# Fitting an antibody Fv to a DUF3768 protein

The starting design is an antibody Fv that sits across a loop and neighbouring strands of its target, a DUF3768 domain-containing protein from Hyphomonas. All structures and binding effects here are computational predictions, with no experimental measurements behind them.

Target sequence: MPLTAVPVASRTNKEAKPMTNPTANIIASQNDAFRQCIASNLATETQPKAPDGMVVMTQRVSTLDIAEQVSLLLVVRNYSSFDLDNDPHGERDFGAIDLHGAKWFWKIDYYANGNCDSGSEDPSDPAKCYRVLTIMHASEY

Starting design: VH: QVQLVQSGAEVAKPGTSVKLSCKASGYTFTHYSIQWVKQRPGQGLEWIGTIRPERDKAGYAQKFQGKATLTADKSSKTVYMHLSSLASEDSAVYYCARMGYSDESQQYYWGQGTSVTVSS VL: DIVMTQSHLSMSTSLGDPVSITCKASQDVSNKLAWYQQKPGQSPRRLIYSASNRVIGVPDRFTGSGAGTDFTFTISSVQAEDLAVYYCQQLSSSPGTFGGGTKLEIK

Predicted structure:
């Protein structure tokens, strides 16, 4: 049961910003870089250091066999199907996947540091952001 | 099935504010963003903004920044739009609509609209 | 903001005839384009997504085509219930702008 405690307060963002602002583009690029480094132990790694963070798989994901888990991780790593419907804020921080006869979601949450007890003040600043990517069955979201 | 039920018509004086609601049912509220759209009498559709209820995260078209504020209440599965400093150009029908989220859900569901009339 | 232009405010056609409505984007939106129908006194209804795919339950006389900046919505054989205003919307980037609408009138 790979569950980490996630502070509830970090899930609200009361500051509304224009969706095309440069900060969102920076965050999106960092989120892409973060996802592209998951499952790096499955291939030779030659890329720059990824943003700080961790990957969490929920109970339903964890009960998949290893081959199925690896397949799902690779689809998340290579995910690029963003549009206004699933990415209205331009941060590329969420996606839905149809695989293994089921629907799965992934999302990235931003914390101030690896203790994950408060939200990041500025996710675009690597010194102020620790990412948690959660991969889950749709029913767990 | 999927429903978005909007609050009733509003008549307001210039300079005041109103808060419109959009109550969702028939689906998992946190899985979808809700957009808001303005339609002045005899005019086309104008995109106001969107909110992701899971994060209570909102974004706006530039012209509505400061005019409209979107919030969500997960417990009541309701999204609210607050319109401030009302003027005659704010008289319109306002729709909420559930957006998609990926390859699987492309059908939009629209609320019935809320009429706002600003009169002196 | 991406400007979506529907060059005709209205179009007149006869029952049974085909009609095509165009939509032009000010920049490349790939295939991230939807078409909506709004009948008098009603909320909009999405008919087409991703430029050419029909929403489930939409009759096959409604089709969409195009990519990039130039998009076309076609009704192959207009029926009386098709009297409405038709809008395009781009879904490539925020804000999700709509075209100005094209009113379909039946002669």
């Amino acid at each position: 049961m790979p569950l980490t405690a996630v502070p509830v307060a970090s899930r609200t963002n009361k500051e509304a910003k224009p969706m095309t602002n440069p900060t969102a583009n920076i965050i999106a690029s960092q989120n892409d870089a973060f996802r592209q480094c998951i499952a790096s132990n499955l291939a030779t790694e030659t890329q720059p250091k990824a943003p700080d963070g961790m990957v969490v798989m929920t109970q339903r994901v964890s009960t998949l066999d290893i081959a199925e888990q690896v397949s799902l991780l690779l689809v998340v790593r290579n995910y690029s199907s963003f549009d206004l419907d699933n990415d209205p804020h331009g941060e590329r921080d969420f996606g839905a996947i149809d695989l293994h006869g089921a629907k799965w979601f992934w999302k990235i949450d931003y914390y101030a540091n690896g203790n994950c007890d408060s939200g990041s003040e500025d996710p675009s600043d690597p010194a102020k952001c620790y990412r948690v990517l959660t991969i889950m069955h749709a029913s767990e979201y | 099935q999927v429903q978005l039920v909007q609050s009733g018509a509003e008549v307001a004086k210039p300079g005041t504010s109103v808060k419109l609601s959009c109550k969702a049912s028939g689906y998992t509220f946190t899985h979808y963003s809700i957009q808001w759209v303005k339609q002045r009498p005899g005019q086309g559709l104008e995109w106001i903004g969107t909110i992701r209820p899971e994060r209570d995260k909102a974004g706006y078209a530039q012209k509505f920044q400061g005019k409209a504020t979107l919030t969500a209440d997960k417990s009541s599965k309701t999204v609210y739009m607050h319109l401030s400093s009302l003027a005659s150009e704010d008289s319109a029908v306002y729709y909420c609509a559930r957006m998609g989220y990926s390859d699987e859900s492309q059908q939009y569901y629209w609320g019935q609209g809320t009429s706002v009339t600003v009169s002196s | 903001d991406i400007v979506m232009t529907q060059s005709h405010l209205s179009m007149s056609t006869s029952l049974g005839d085909p009609v095509s409505i165009t939509c032009k984007a000010s920049q490349d939106v790939s295939n991230k384009l939807a078409w909506y129908q709004q009948k008098p006194g009603q909320s909009p209804r999405r008919l087409i997504y991703s430029a050419s795919n029909r929403v489930i339950g939409v009759p096959d006389r409604f089709t969409g085509s195009g990519a990039g900046t130039d998009f076309t919505f076609t009704i192959s054989s207009v029926q009386a219930e098709d009297l409405a205003v038709y809008y395009c919307q781009q879904l490539s980037s925020s804000p999700g702008t709509f075209g100005g609408g094209t009113k379909l009138e039946i002669k």

Numbering is sequential along each chain. Binder residues carry HC or LC, for heavy or light chain, and residues without a prefix belong to the target.

The two chains share the target's loop: LC L91 holds L84, LC R46 and HC Y108 meet D85, and HC T50 rests on P88. On the strands, HC Y101 lies against A96, K103 and F105, while CDR-H2 forms salt bridges with charged residues nearby. Each trial edits the parent, the best design so far, and is compared with it.

## The charged rim of the heavy chain

With HC R55→H in CDR-H2, predicted binding is about the same. Arginine forms salt bridges with D93 and D109 and a hydrogen bond to the I108 backbone, whereas histidine only hydrogen bonds to D109. The contacts do not explain why this costs so little. The parent keeps arginine.

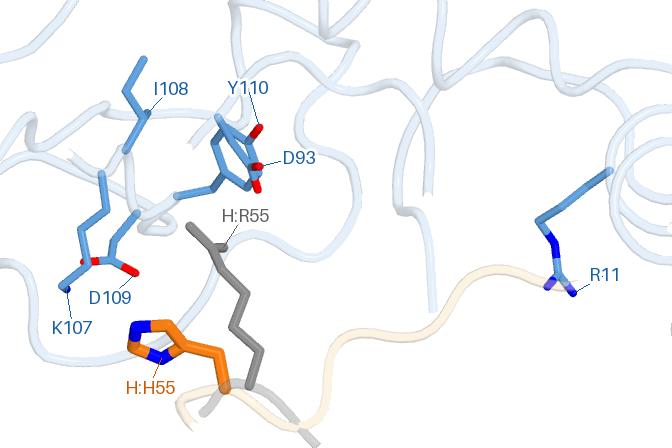
HC R55→H near target D93, I108 and D109, with the old side chain in gray, the new one in orange and target residues in blue. These views use one predicted model apiece and draw its polar contacts as dashes; some don't hold up in repeat predictions, and the text doesn't count them.

HC H31→D, in CDR-H1, is predicted to bind worse. Histidine lies against F105 and Y141 and hydrogen bonds to the A138 backbone. Aspartate contacts just Y141, through packing and a backbone hydrogen bond. A small anion probably suits this aromatic patch poorly, and a new salt bridge from HC R55 to E91 does not compensate.

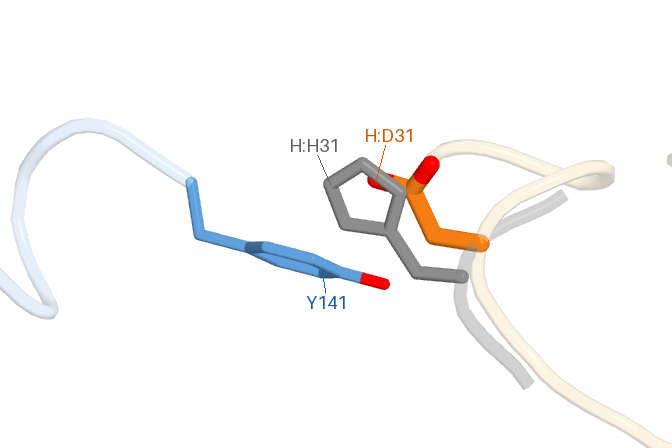
HC H31→D beside target Y141, with the old binder laid onto the new pose.

Reversing a CDR-H3 charge with HC E104→K leaves predicted binding essentially level. Glutamate pairs with K103 but also sits near the like-charged D98, and lysine makes no lasting contact. Losing an attraction and a repulsion together may cancel out. Neither this edit nor the previous one is kept.

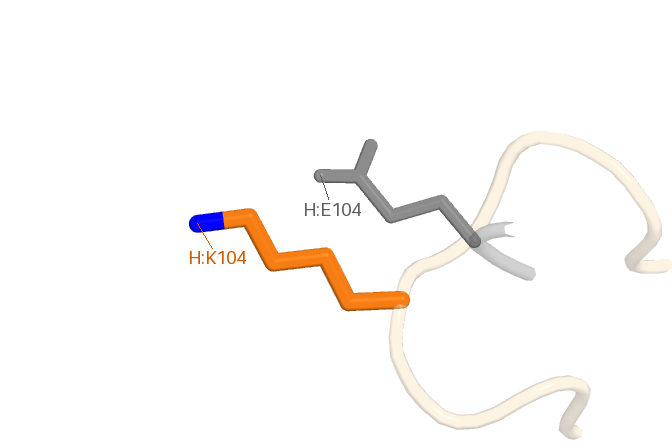
HC E104→K, with the old binder laid onto the new pose and no target residue close enough to draw.

## CDR-L3 and its heavy-chain neighbours

The pair HC S102→G / LC L91→P is predicted to bind far worse and is dropped. No reliable pose emerges. In the parent, the CDR-H3 serine only grazes N86 and K103, while the CDR-L3 leucine packs against L84 and shares a backbone hydrogen bond with it. Proline cannot donate such a bond and glycine can loosen a loop, so either edit could be responsible.

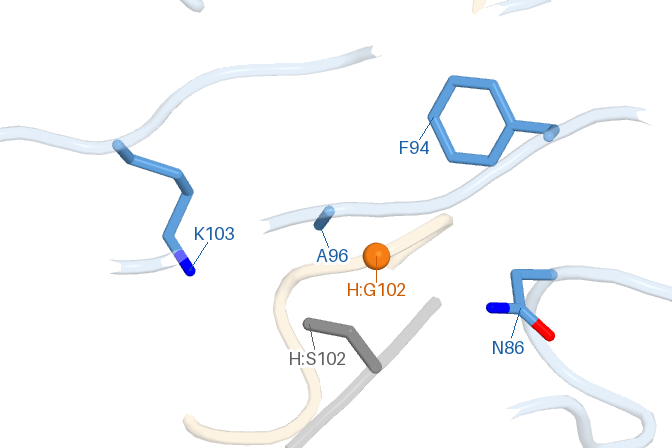
HC S102→G near target N86, F94, A96 and K103.

Predicted binding is also far weaker for HC E54→S / LC L91→K, again without a dependable pose. The edits remove a CDR-H2 glutamate that pairs with K107 and touches Y141, and put a charge where leucine meets the hydrophobic L84. Both rejected pairs alter LC L91, which suggests that it matters, though neither isolates it.

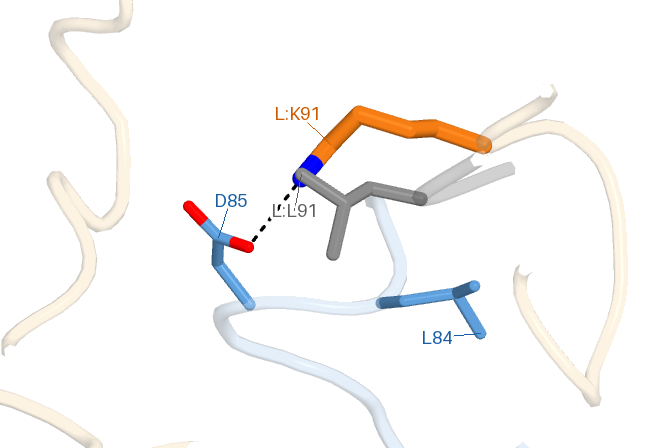
LC L91→K beside target L84 and D85.

LC S94→T makes no real difference to predicted binding. Like serine, threonine rests on M19, and it adds packing on L84 and a hydrogen bond to the P88 backbone. The extra contacts bring no evident benefit, so serine stays.

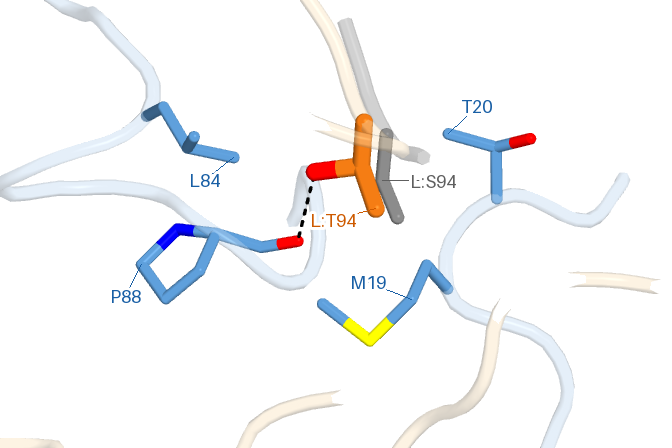
LC S94→T among target M19, T20, L84 and P88.

For LC G96→Y, predicted binding is weaker. Glycine scarcely reaches L84, while tyrosine packs against it, so the contacts alone do not account for the loss. The ring may crowd the site, or CDR-L3 may need glycine's backbone freedom. The edit is set aside.

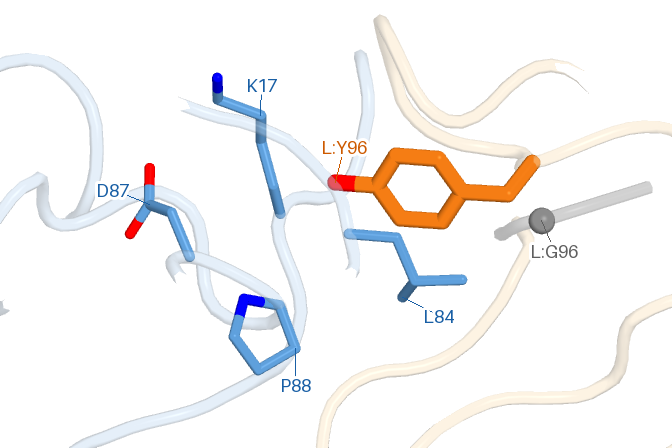
LC G96→Y near target K17, L84, D87 and P88.

## Along the target's D83–H89 loop

HC S33→T is predicted to bind about as well as the parent. This CDR-H1 serine only brushes D85, whereas threonine hydrogen bonds to its backbone, and HC R52 picks up packing on P88. The added methyl group seems tolerated, but it is not carried forward.

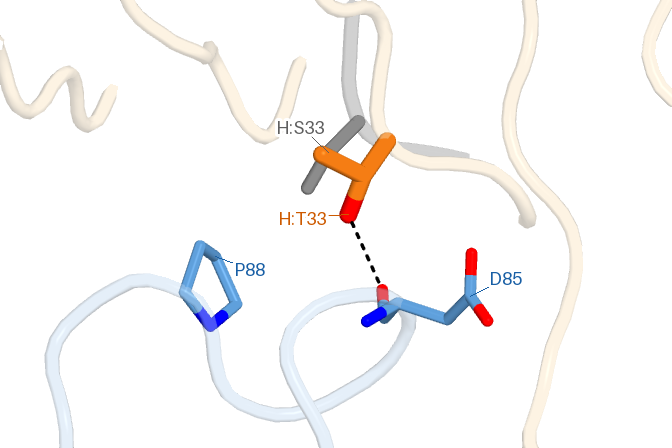
HC S33→T beside target D85 and P88.

HC A58→G / LC S93→K likewise leaves predicted binding roughly unchanged. In CDR-H2, alanine's faint contacts with A16, K17 and H89 give way to a hydrogen bond from the glycine backbone to H89. In CDR-L3, lysine skims L84 as serine does, and also T20, without finding a charged partner. The parent stands.

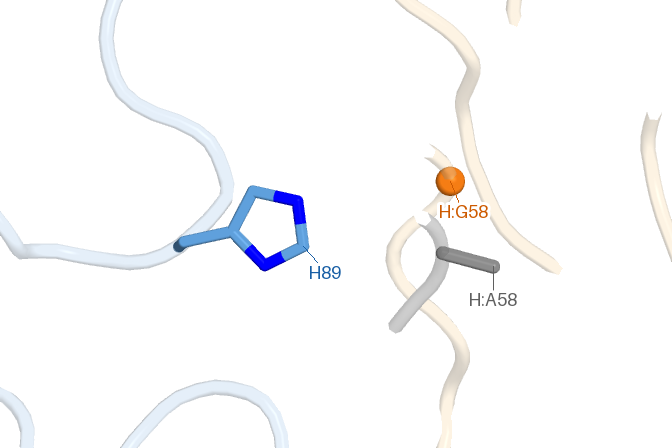
HC A58→G next to target H89.

One position along in CDR-L3, LC S92→K is predicted to bind better and becomes the parent. Serine has no persistent target contact, and lysine comes only lightly against D83 and L84. No salt bridge appears, but the target's loop carries D83, D85 and D87, so longer-range attraction to a positive charge is a plausible reason.

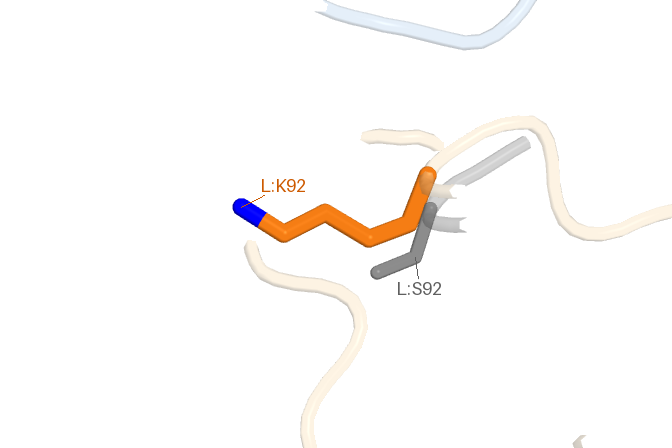
LC S92→K, with no target residue close enough to draw.

## CDR-H3 and CDR-H1, between loop and strands

With HC S102→P, predicted binding is far stronger, and this design takes over as parent. Serine makes only glancing contact with A96 and K103, while proline packs on F94 and F105. Its nonpolar ring suits those aromatic side chains, and its restricted backbone may steady CDR-H3.

The pose also shifts. HC T50 gains a hydrogen bond to H89, HC R52 packs on H89, and HC E54 recovers the K107 salt bridge seen in the starting design. In exchange, HC M99 leaves L84, HC Y101 leaves F105, and HC G100 loses a backbone hydrogen bond to D85. The gain may reflect this whole rearrangement.

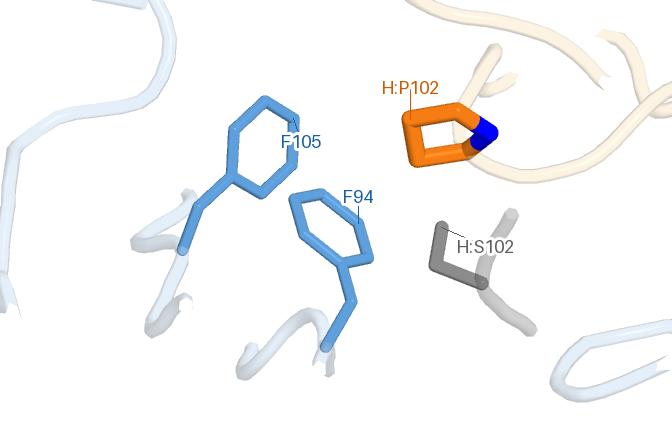
HC S102→P against target F94 and F105, with the old binder laid onto the new pose.

HC S33→N is predicted to bind worse than this new parent. Serine now sits lightly against P88 and H89. Asparagine hydrogen bonds to the D85 backbone, but the bond from HC T50 to H89 disappears, as does HC E104's packing on K103. Threonine reached the same backbone harmlessly in an earlier parent, so asparagine's longer reach or the changed pose may be the difficulty.

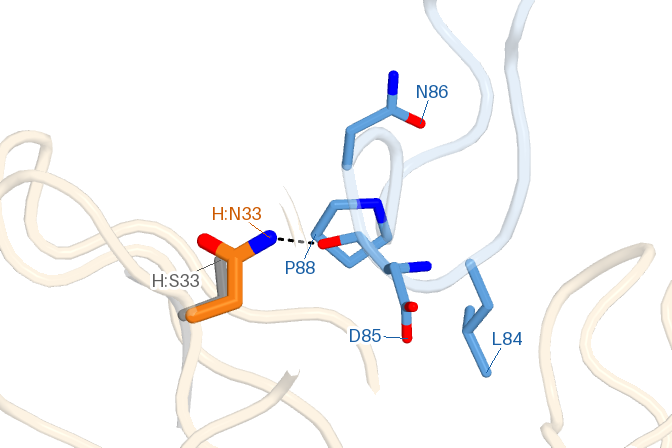
HC S33→N near target L84, D85, N86 and P88, with the old binder laid onto the new pose.

Predicted binding also weakens with HC M99→V in CDR-H3. Methionine spans D85 and P88, but the shorter, branched valine reaches only D85. HC T50 and HC R52 lose their hold on H89, and HC H31 moves from Y141 to F105 and A138. Methionine's length seems to help seat the target's loop.

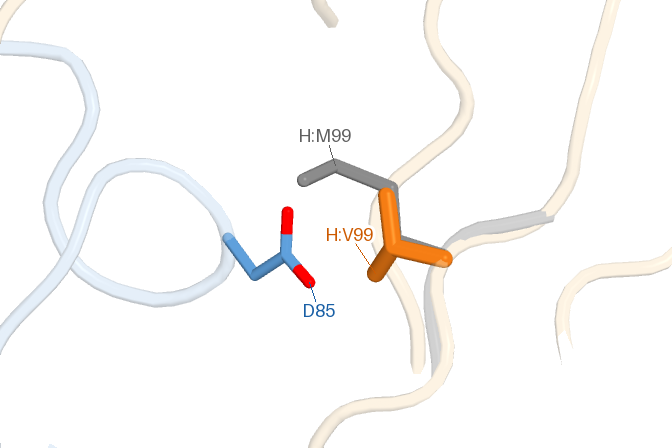
HC M99→V beside target D85, with the old binder laid onto the new pose.

HC H31→Y is predicted to bind far worse. Both rings pack on Y141, and the hydrogen bond from HC T50 to H89 is lost, which hardly explains so large a drop. With aspartate also faring worse here, histidine's particular size and polarity may suit the spot.

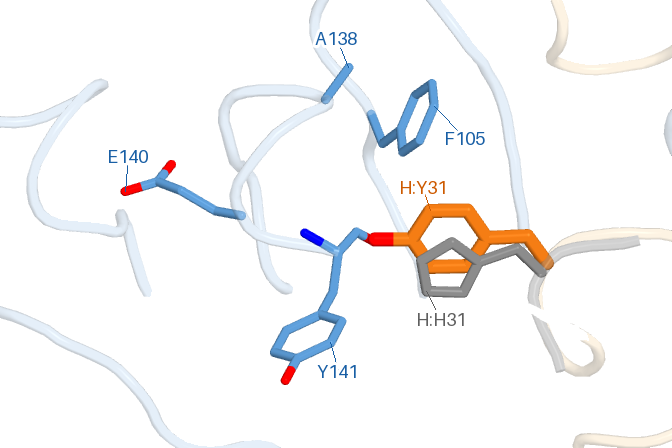
HC H31→Y near target F105, A138, E140 and Y141, with the old binder laid onto the new pose.

For HC S33→N / HC Q106→N, predicted binding is weaker. Asparagine at HC 33 again bonds to the D85 backbone, now also packing on P88, while either residue at HC 106 just grazes D85. HC E54 loses its K107 salt bridge and HC M99 slips off P88. The CDR-H3 edit does not rescue HC S33→N, and the parent remains the design that introduced HC P102.

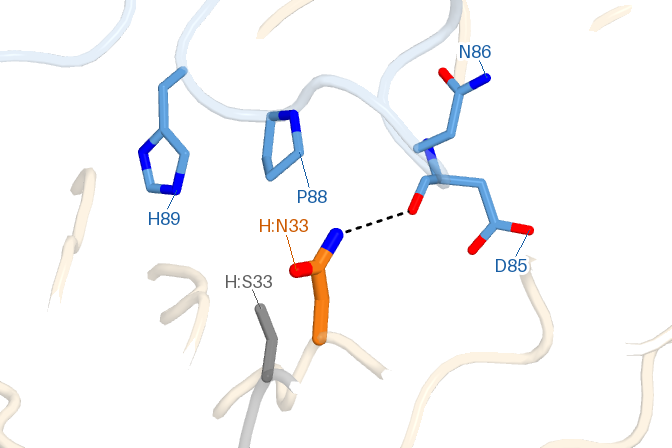
HC S33→N among target D85, N86, P88 and H89.

HC Y101→F / LC S30→G is predicted to bind better, and both edits are kept. Tyrosine packs on N86, F94, G95 and A96, with hydrogen bonds to Y79 and the A96 backbone. Phenylalanine lacks the hydroxyl and lies along N86, D87, P88 and H89 while still touching F94.

HC S33 now supplies a hydrogen bond to H89, and HC T50 trades its own for packing there, leaving P88. HC H31 gains a backbone hydrogen bond to Y141, and HC E104 leaves K103. LC 30, in CDR-L1, has no stable contact before or after. The repositioned ring is a tempting explanation, but the edits are not tried separately.

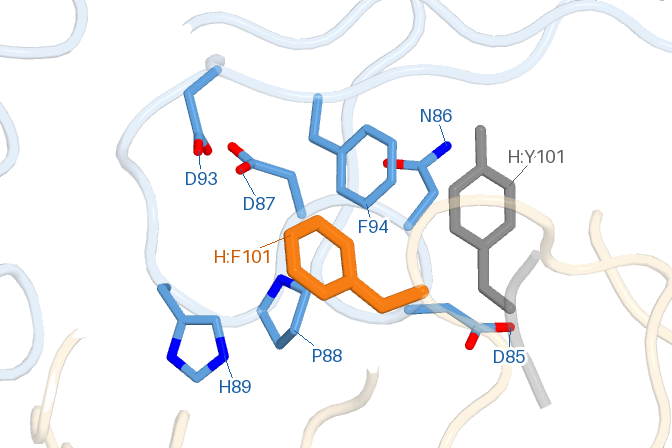
HC Y101→F beside target N86, D87, P88, H89 and F94.

## The whole interface

The best design carries HC Y101→F / HC S102→P / LC S30→G / LC S92→K. It is predicted to bind far better than the start, with a confidently modelled interface.

Final design: VH: QVQLVQSGAEVAKPGTSVKLSCKASGYTFTHYSIQWVKQRPGQGLEWIGTIRPERDKAGYAQKFQGKATLTADKSSKTVYMHLSSLASEDSAVYYCARMGFPDESQQYYWGQGTSVTVSS VL: DIVMTQSHLSMSTSLGDPVSITCKASQDVGNKLAWYQQKPGQSPRRLIYSASNRVIGVPDRFTGSGAGTDFTFTISSVQAEDLAVYYCQQLKSSPGTFGGGTKLEIK

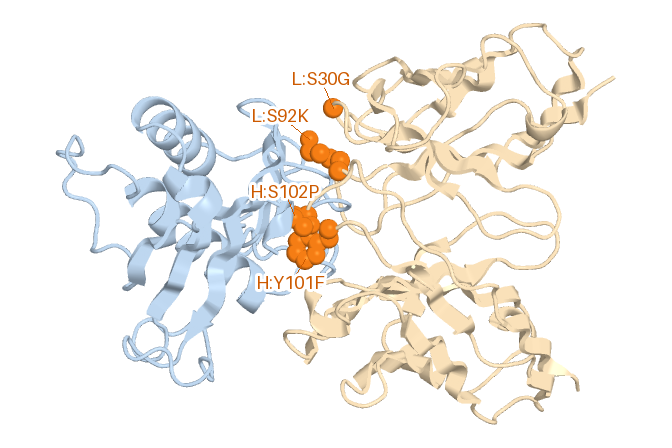
The final complex, with the target in pale blue, the binder in pale orange and side chains that differ from the start as orange spheres.

The predictions favor a binder that grips the D83–H89 loop while covering F94 and F105 with nonpolar side chains. Proline at HC 102 has the strongest support. Beside it, long methionine at HC 99 reaches D85 and P88, and phenylalanine at HC 101 bridges loop and strand, though its benefit is seen only alongside LC S30→G. Leucine at LC 91 holds L84, a small polar residue at HC 33 meets H89, and histidine at HC 31 sits against Y141.

Around this core, lysine is favored at LC 92. LC K32 pairs with D83, LC R46 with D85, HC E54 with K107 and HC D103 with K103. HC R55 faces E91, D93 and D109, although histidine is tolerated there in the starting design.

The predictions argue against aspartate or tyrosine at HC 31, asparagine at HC 33, valine at HC 99 and tyrosine at LC 96, and they suggest caution in replacing LC L91. An added hydrogen bond or packing contact is not enough on its own, since several edits gain one with no improvement in predicted binding.